# Design review: a nanobody against a Streptomyces GAF domain-containing protein

The binder, a nanobody, covers a mostly helical, arginine-rich surface on a GAF domain-containing protein from Streptomyces. A tyrosine and a leucine offer nonpolar contact among the charges.

Target sequence: MRLLGRSGDGAAAEDFGFLGLLLAGDRDIAGFVERTIGQVVAYDERRGTDLLRTLDAYFTCGMSPARTKDELHVHVNTVAQRLERVGRLLGEDWQSPARALEIQLALRLHRLSAPPRH

Starting binder: QVQLQESGGGLVQAGGSLRLSCAASGSSISSYDMGWYRQAPGKLRELVAAIGTNGSTDYADSVKGRFTISRDNAKNTVYLQMNSLKAEDTAVYYCNAETIYNGIIYDYWGQGTQVTVSS

Here is the predicted structure of the unmutated complex.
Amino acid sequence: MRLLGRSGDGAAAEDFGFLGLLLAGDRDIAGFVERTIGQVVAYDERRGTDLLRTLDAYFTCGMSPARTKDELHVHVNTVAQRLERVGRLLGEDWQSPARALEIQLALRLHRLSAPPRH
Amino acid sequence: QVQLQESGGGLVQAGGSLRLSCAASGSSISSYDMGWYRQAPGKLRELVAAIGTNGSTDYADSVKGRFTISRDNAKNTVYLQMNSLKAEDTAVYYCNAETIYNGIIYDYWGQGTQVTVSS
């Protein structure tokens, strides 16, 4: 918050996306991840699905459904259905350059912040 | 809203087949993603198969090639054809109807039907 001076907290961290994470400091990493991909994480936990893994593979495979299906060993229609569901959870603009960058960062941070159990 | 009733469960020998049905009432399933989930004792509920409003499907790795989900919107019914059944397929099978609107999940569950595969 100090990068904005002492005019204080007129803008919440979520209003700035990734830039808000940099400005808000380390305590807001979990908040950024939750706001960005939390609905996908929660969906997978509730349903025993693989949306987050599919989303991560999609970006790693250069946003190519054909390469993603090969990486995951599923049919391409399965990739399409999972990504459509991701879009309904995260918003239809999730593949725009700004949102894609935020989602990719959140995926990396989530992987690093996931505690090993035991 | 939508009410779901599963049927077709029972006891079957390993290697056998069953067909589960999920009859919906109260609303048309045409606007819902439909799915079958299962829960074995002491385990978390897991996705078995899903079929979207556009007919695209998703299967758990453990059932791929053996199970087939289908939907008949005219009969307001979803099916799960289970072939080559294994002891590990023993569980309560639940039908689910889901729609997601502005990130909010609206879903409905049936009461479940027991499938028991004996060796």

Numbering is sequential along each chain and follows no antibody scheme. All structures and outcomes here are computed, and none comes from an assay.

At the start, the binder's CDR3 meets target Y43, R47, R85, R88 and L89, with framework residues also gathered around target R47. CDR2 reaches target T78 and R82, and D33 in CDR1 pairs with target R85 and R88. Each step mutates the parent sequence, meaning the best design so far, and is compared with it.

## CDR3 at target Y43 and R47, and CDR2 at target N77

Step 1. Next to the parent sequence, the N96->S + E98->D variant is predicted to bind better. Binder N96 only grazes target R47, whereas S96 hydrogen-bonds to it. The shorter D98 keeps the contacts with target Y43 and the salt bridge to R47, and adds packing against R47 while giving up R85.

Elsewhere, binder Y37 gains a hydrogen bond to the target R47 backbone, and binder D33 and N54 bond to target Q81. Binder L47 lets go of target R47 and T49, and binder G103 loses its backbone bond to target R88. The smaller side chains may fit more closely around target R47, though neither can be credited alone. Both mutations carry forward.

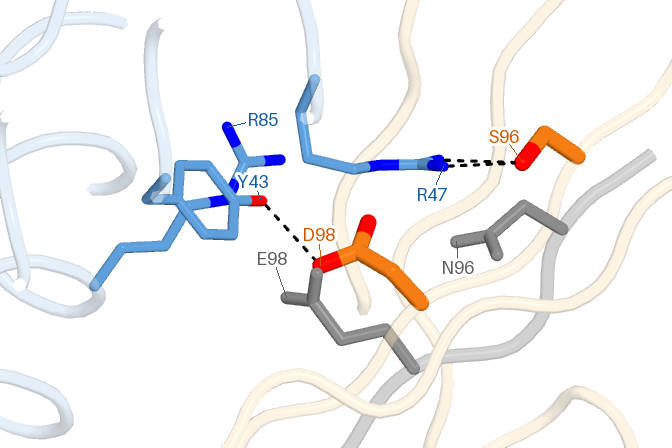
N96->S + E98->D near target Y43, R47 and R85, with old side chains gray, new ones orange and target residues blue. In every panel, a dashed line is a polar contact in that particular model; some don't hold up in repeat predictions, and the text doesn't count them.

Step 2. A97->Y + D98->V is likely a large setback, and the model cannot place the variant reliably. Valine lacks the carboxylate with which binder D98 holds target Y43 and R47. Tyrosine also adds bulk where binder A97 only skirts target R47, so either mutation could be responsible.

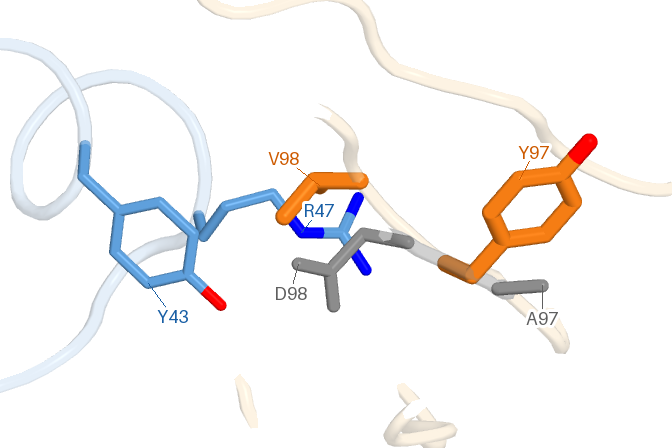
A97->Y + D98->V, laid onto the parent pose beside target Y43 and R47.

Step 3. For S56->Q + D98->F, the predicted outcome is a large loss of affinity, with no dependable binding geometry. In the parent sequence, binder S56 rests against target N77 and hydrogen-bonds to its backbone. Glutamine may not reproduce that bond, and phenylalanine at binder position 98 cannot form a salt bridge with target R47.

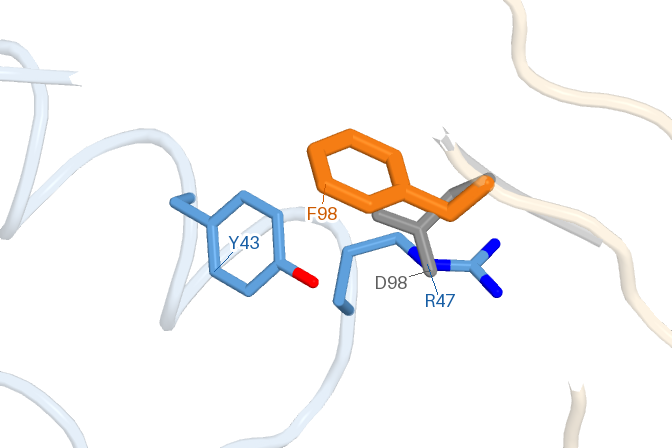
D98->F, laid onto the parent pose beside target Y43 and R47.

Step 4. S56->T + S96->N, compared with the parent sequence, is predicted to reduce affinity sharply. Threonine keeps a hydroxyl near target N77 but adds a methyl branch, while asparagine replaces the serine bonded to target R47. Either could disturb a close polar fit, but the modelled complex is too uncertain to show it.

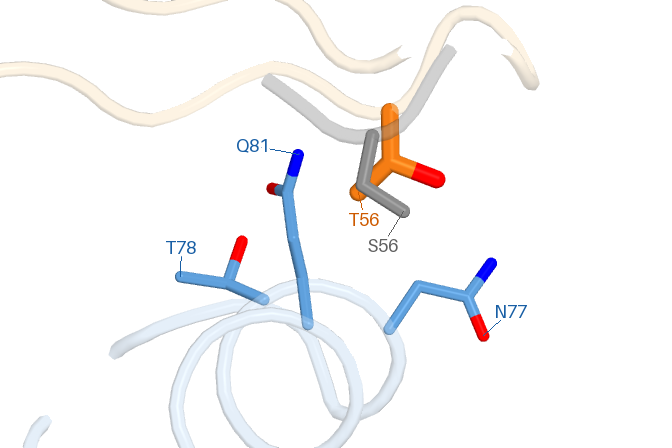
S56->T beside target N77, T78 and Q81.

Step 5. With S96->N + T99->L, the binder is expected to hold the target far less firmly, and its placement is unresolved. Binder T99 has only marginal contact with target R88. Sharing S96->N with the previous step casts suspicion on the loss of serine's bond to target R47, although leucine could also alter the loop.

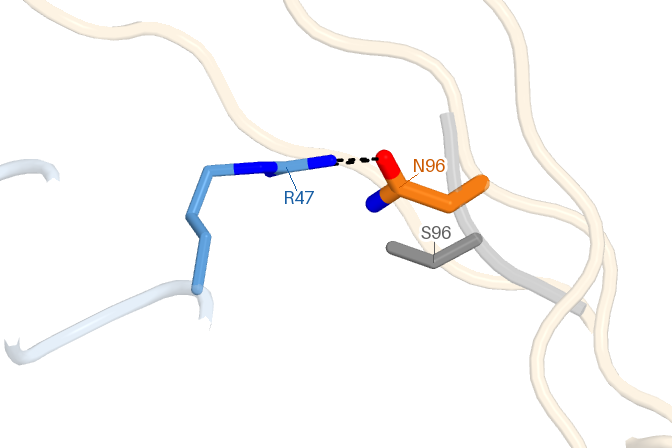
S96->N beside target R47.

## CDR2 and the flank of CDR3

Step 6. Due to G52->I + D107->H, the predicted interaction is severely undermined, leaving no trustworthy pose. Binder D107 forms salt bridges with target R46 and R47, which a mostly neutral histidine is unlikely to maintain. Isoleucine may also crowd the spot where binder G52 approaches target Q81 and R85.

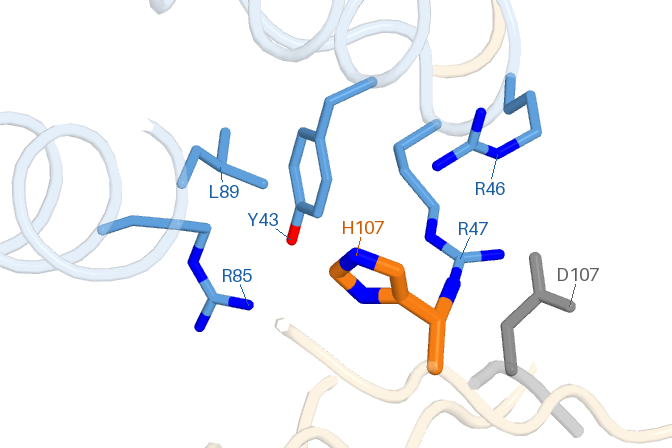
D107->H among target Y43, R46, R47, R85 and L89.

Step 7. Next to the parent sequence, the T57->I + I105->K variant is predicted to bind far worse, and its contacts cannot be assigned. Binder I105 lies against target Y43 and R46, so lysine would bring a positive charge close to an arginine. Binder T57 bonds to target T78 through its backbone, which gives no clear reason for isoleucine to hurt.

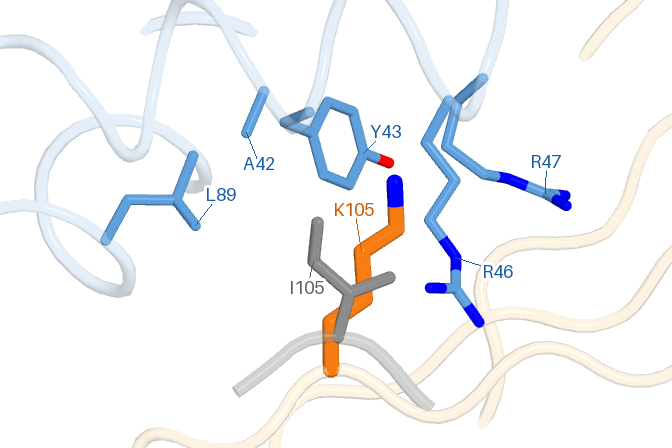
I105->K, laid onto the parent pose near target Y43, R46 and R47.

Step 8. S56->K + D98->N + G103->A is likely a major setback, with no convincing complex. Asparagine keeps the size of binder D98 but drops its charge, suggesting that the salt bridge to target R47 matters. However, the serine at target N77 and the glycine whose backbone bonds to target Q39 change too, so charge is not isolated.

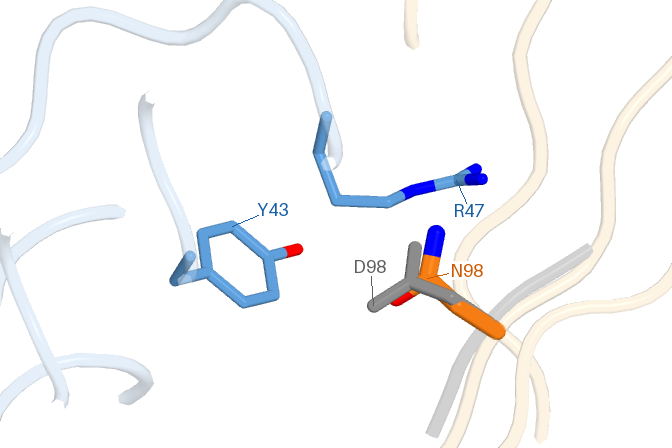
D98->N, laid onto the parent pose beside target Y43 and R47.

Step 9. For G52->L + S56->T, the prediction is a steep loss of affinity. Both mutations enlarge small CDR2 residues facing the target helix that carries N77, Q81 and R85. Crowding or lost glycine flexibility is plausible, but there is no reliable structure to check.

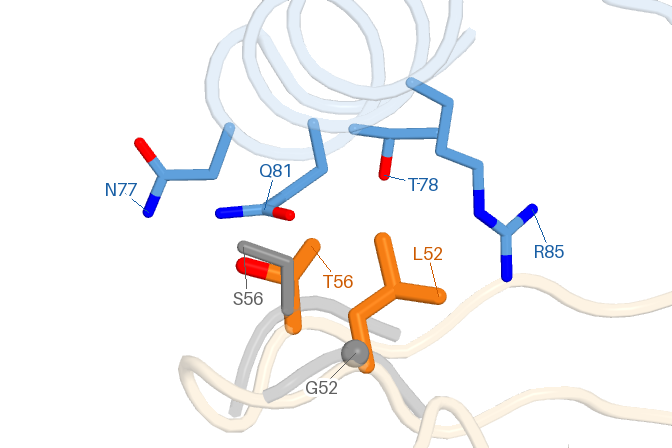
G52->L + S56->T along target N77, T78, Q81 and R85.

Step 10. S56->T + T57->L is predicted to reduce affinity greatly, and the binder finds no well-defined position. In the parent sequence, these neighbors hydrogen-bond to target N77 and T78. Both bonds remain chemically possible, so the contacts alone do not explain the loss.

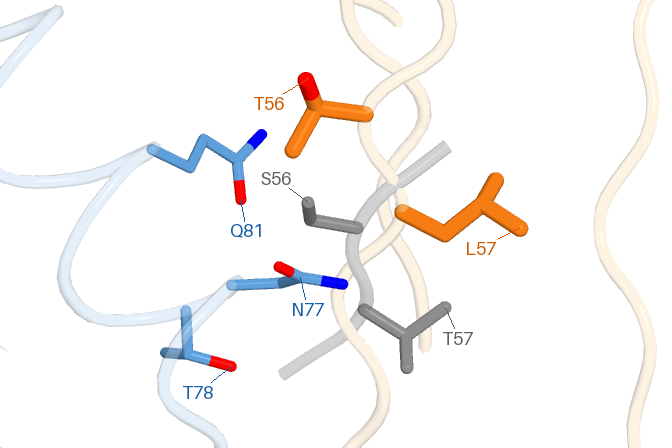
S56->T + T57->L beside target N77, T78 and Q81.

Step 11. With G103->L + I105->T, the modelled binder holds the target much less firmly. Binder L103 keeps the backbone bond to target Q39, and T105 still lies against target Y43 and R46, even adding a hydrogen bond to R46. Binder S56 and W109 gain packing against target Q81 and R47, respectively.

Against this, binder I100 leaves target Y43, and binder D33 and N54 lose their bonds to target Q81. These indirect losses may outweigh the gains, so a new local hydrogen bond is a poor guide on its own.

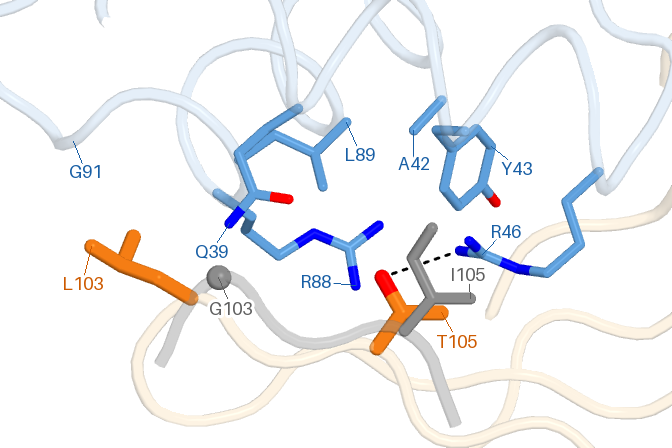
G103->L + I105->T near target Q39, Y43, R46, R88 and L89.

Step 12. Due to D58->Y + G103->A + D107->E, the computed interaction is greatly weakened. Binder E107 retains the salt bridges to target R46 and R47 but no longer packs against R47. Binder A103 trades the bond to target Q39 for contact with L89. The clearest loss is at binder position 58, where tyrosine gives up packing against target T78 and the salt bridge to R82, plausibly costing CDR2 an anchor.

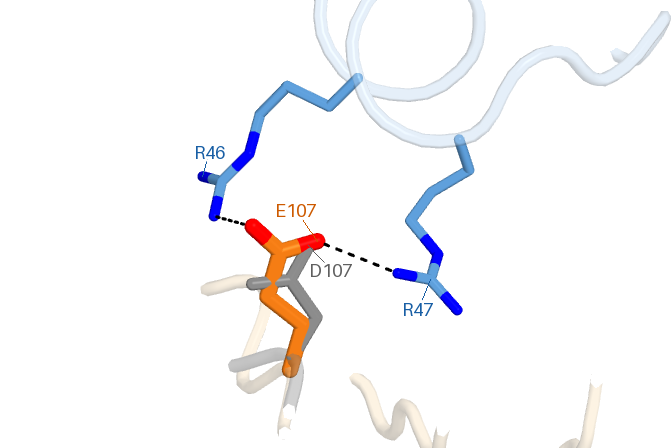
D107->E beside target R46 and R47.

## The base of CDR3 and the CDR2 turn

Step 13. Next to the parent sequence, still the design from step 1, the N54->D + D98->E variant is predicted to bind far worse and cannot be positioned with confidence. Binder N54, which hydrogen-bonds to target Q81, becomes an acid with no side-chain donor. Glutamate preserves the charge facing target R47, but its extra length may change the fit.

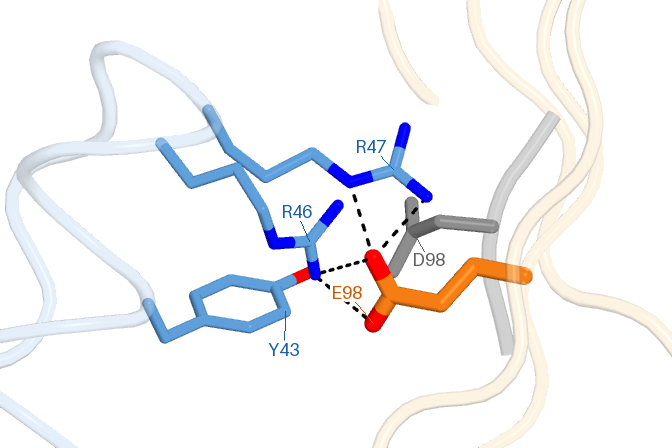
D98->E beside target Y43, R46 and R47.

Step 14. D98->E + I105->V is likely a large setback. The smaller V105 keeps target Y43 but loses R46, while binder E98 reaches target R85 again. Binder L47 regains its starting contacts, and the hydrogen bonds that binder D33, Y37 and N54 acquire in step 1 disappear. This reversal with S96 still present suggests that the acid's length influences how the binder sits, though valine may share the cost.

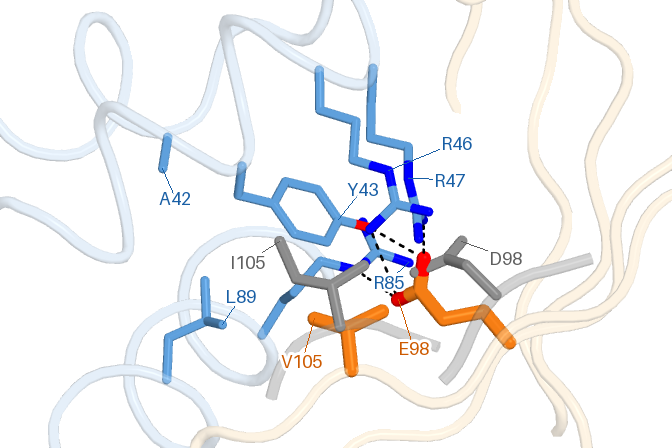
D98->E + I105->V among target Y43, R46, R47 and R85.

Step 15. For S56->P + S96->Q, the predicted outcome is a heavy loss of affinity, with the binding mode left uncertain. Proline removes the hydroxyl facing target N77 and constrains the CDR2 backbone. Glutamine may be too long for the place beside target R47 that binder S96 occupies.

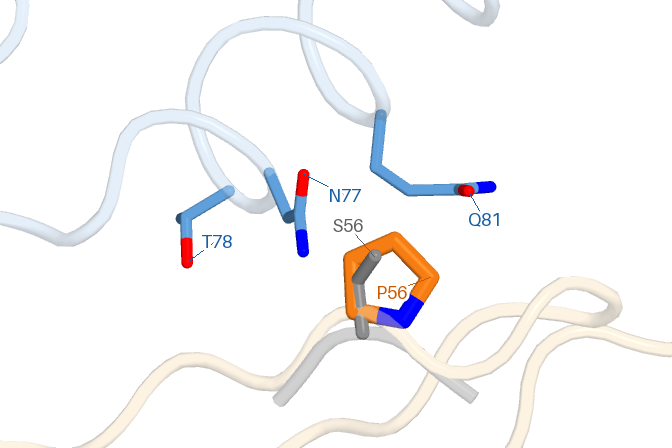
S56->P, laid onto the parent pose near target N77, T78 and Q81.

## CDR1 and the target helix around R85

Step 16. D33->F + N54->M + S56->N, compared with the parent sequence, is predicted to enhance affinity. At binder position 33, a hydrogen bond to target Q81 and a salt bridge to R85 give way to a ring lying across target E84, R85 and R88. These charged side chains have nonpolar stems, and arginine's flat end can also favor an aromatic partner.

Binder M54 loses the bond to target Q81 and only brushes E84. Binder N56 drops the bond to the target N77 backbone but packs against N77 and Q81, and binder T53 gains hydrogen bonding to target E84. Broader packing may repay the lost polar contacts, but the credit belongs to the set. All three mutations carry forward.

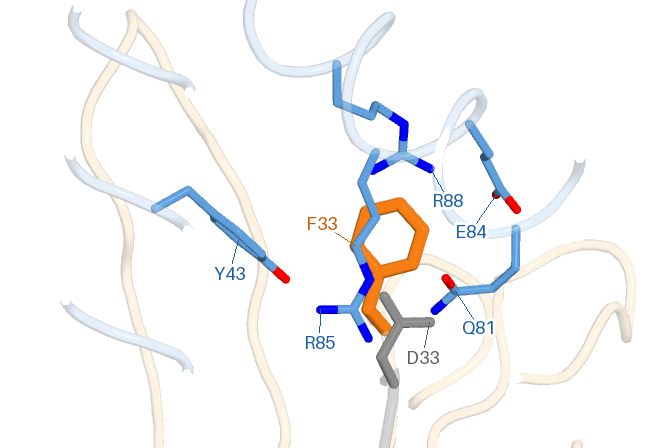
D33->F near target Q81, E84, R85 and R88.

Step 17. With S31->I + F33->D + S96->N, the binder is expected to hold the target far less firmly, and no credible pose emerges. The variant removes the ring on the target helix and the serine bonded to target R47, while enlarging a residue that scarcely meets target R88. The two reversions are plausible causes, although the starting binder forms a modelled complex with both D33 and N96.

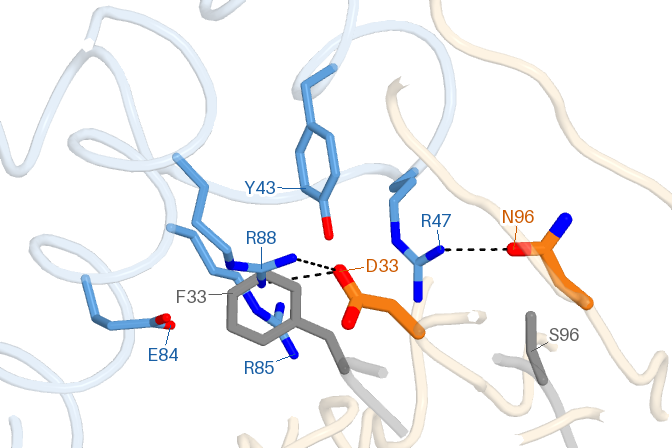
F33->D + S96->N near target R47, E84, R85 and R88.

## The interface as a whole

The best design is the one from step 16, carrying D33->F + N54->M + S56->N + N96->S + E98->D. It is predicted to bind far better than the starting binder, and its interface is modelled with confidence.

Final binder: QVQLQESGGGLVQAGGSLRLSCAASGSSISSYFMGWYRQAPGKLRELVAAIGTMGNTDYADSVKGRFTISRDNAKNTVYLQMNSLKAEDTAVYYCSADTIYNGIIYDYWGQGTQVTVSS

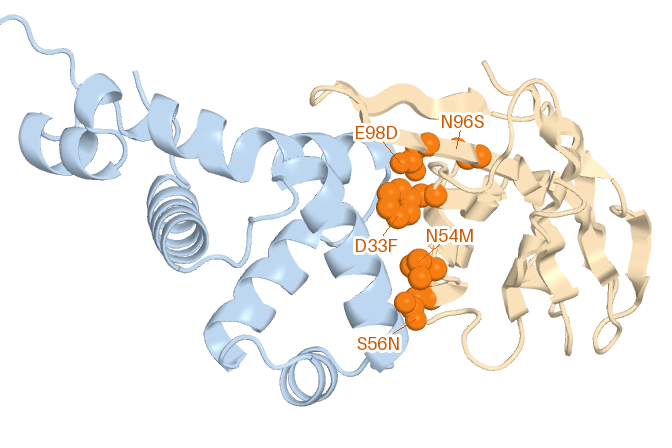
The whole final complex, with the target pale blue, the binder pale orange and side chains that differ from the start as orange spheres.

Every step combines mutations, so preferences at single positions are inferences. Around target Y43, R46 and R47, the predictions favor short acids at binder positions 98 and 107 and a small hydrogen-bonding serine at 96, supported by framework Y37. Binder I100 and I105 supply nonpolar packing against target Y43, with I100 extending to target R88 and L89, and I105 to target R46.

Along the other target helix, they favor an acid at binder position 58 for target R82, and the backbone bond from binder T57 to target T78. They also favor an aromatic F33 across target E84, R85 and R88, together with binder M54 and N56, while binder T53 bonds to target E84.

The predictions disfavor combinations that remove the charge at binder positions 58, 98 or 107, lengthen 96 or 98, replace G52, T57 or G103, or make 105 smaller or polar. Binder position 56 accepts asparagine in one combination, while its other replacements appear only in poorer variants. Overall, they favor a binder that meets this target's arginines in two ways: compact acids for R46, R47 and R82, and nonpolar packing for R85 and R88.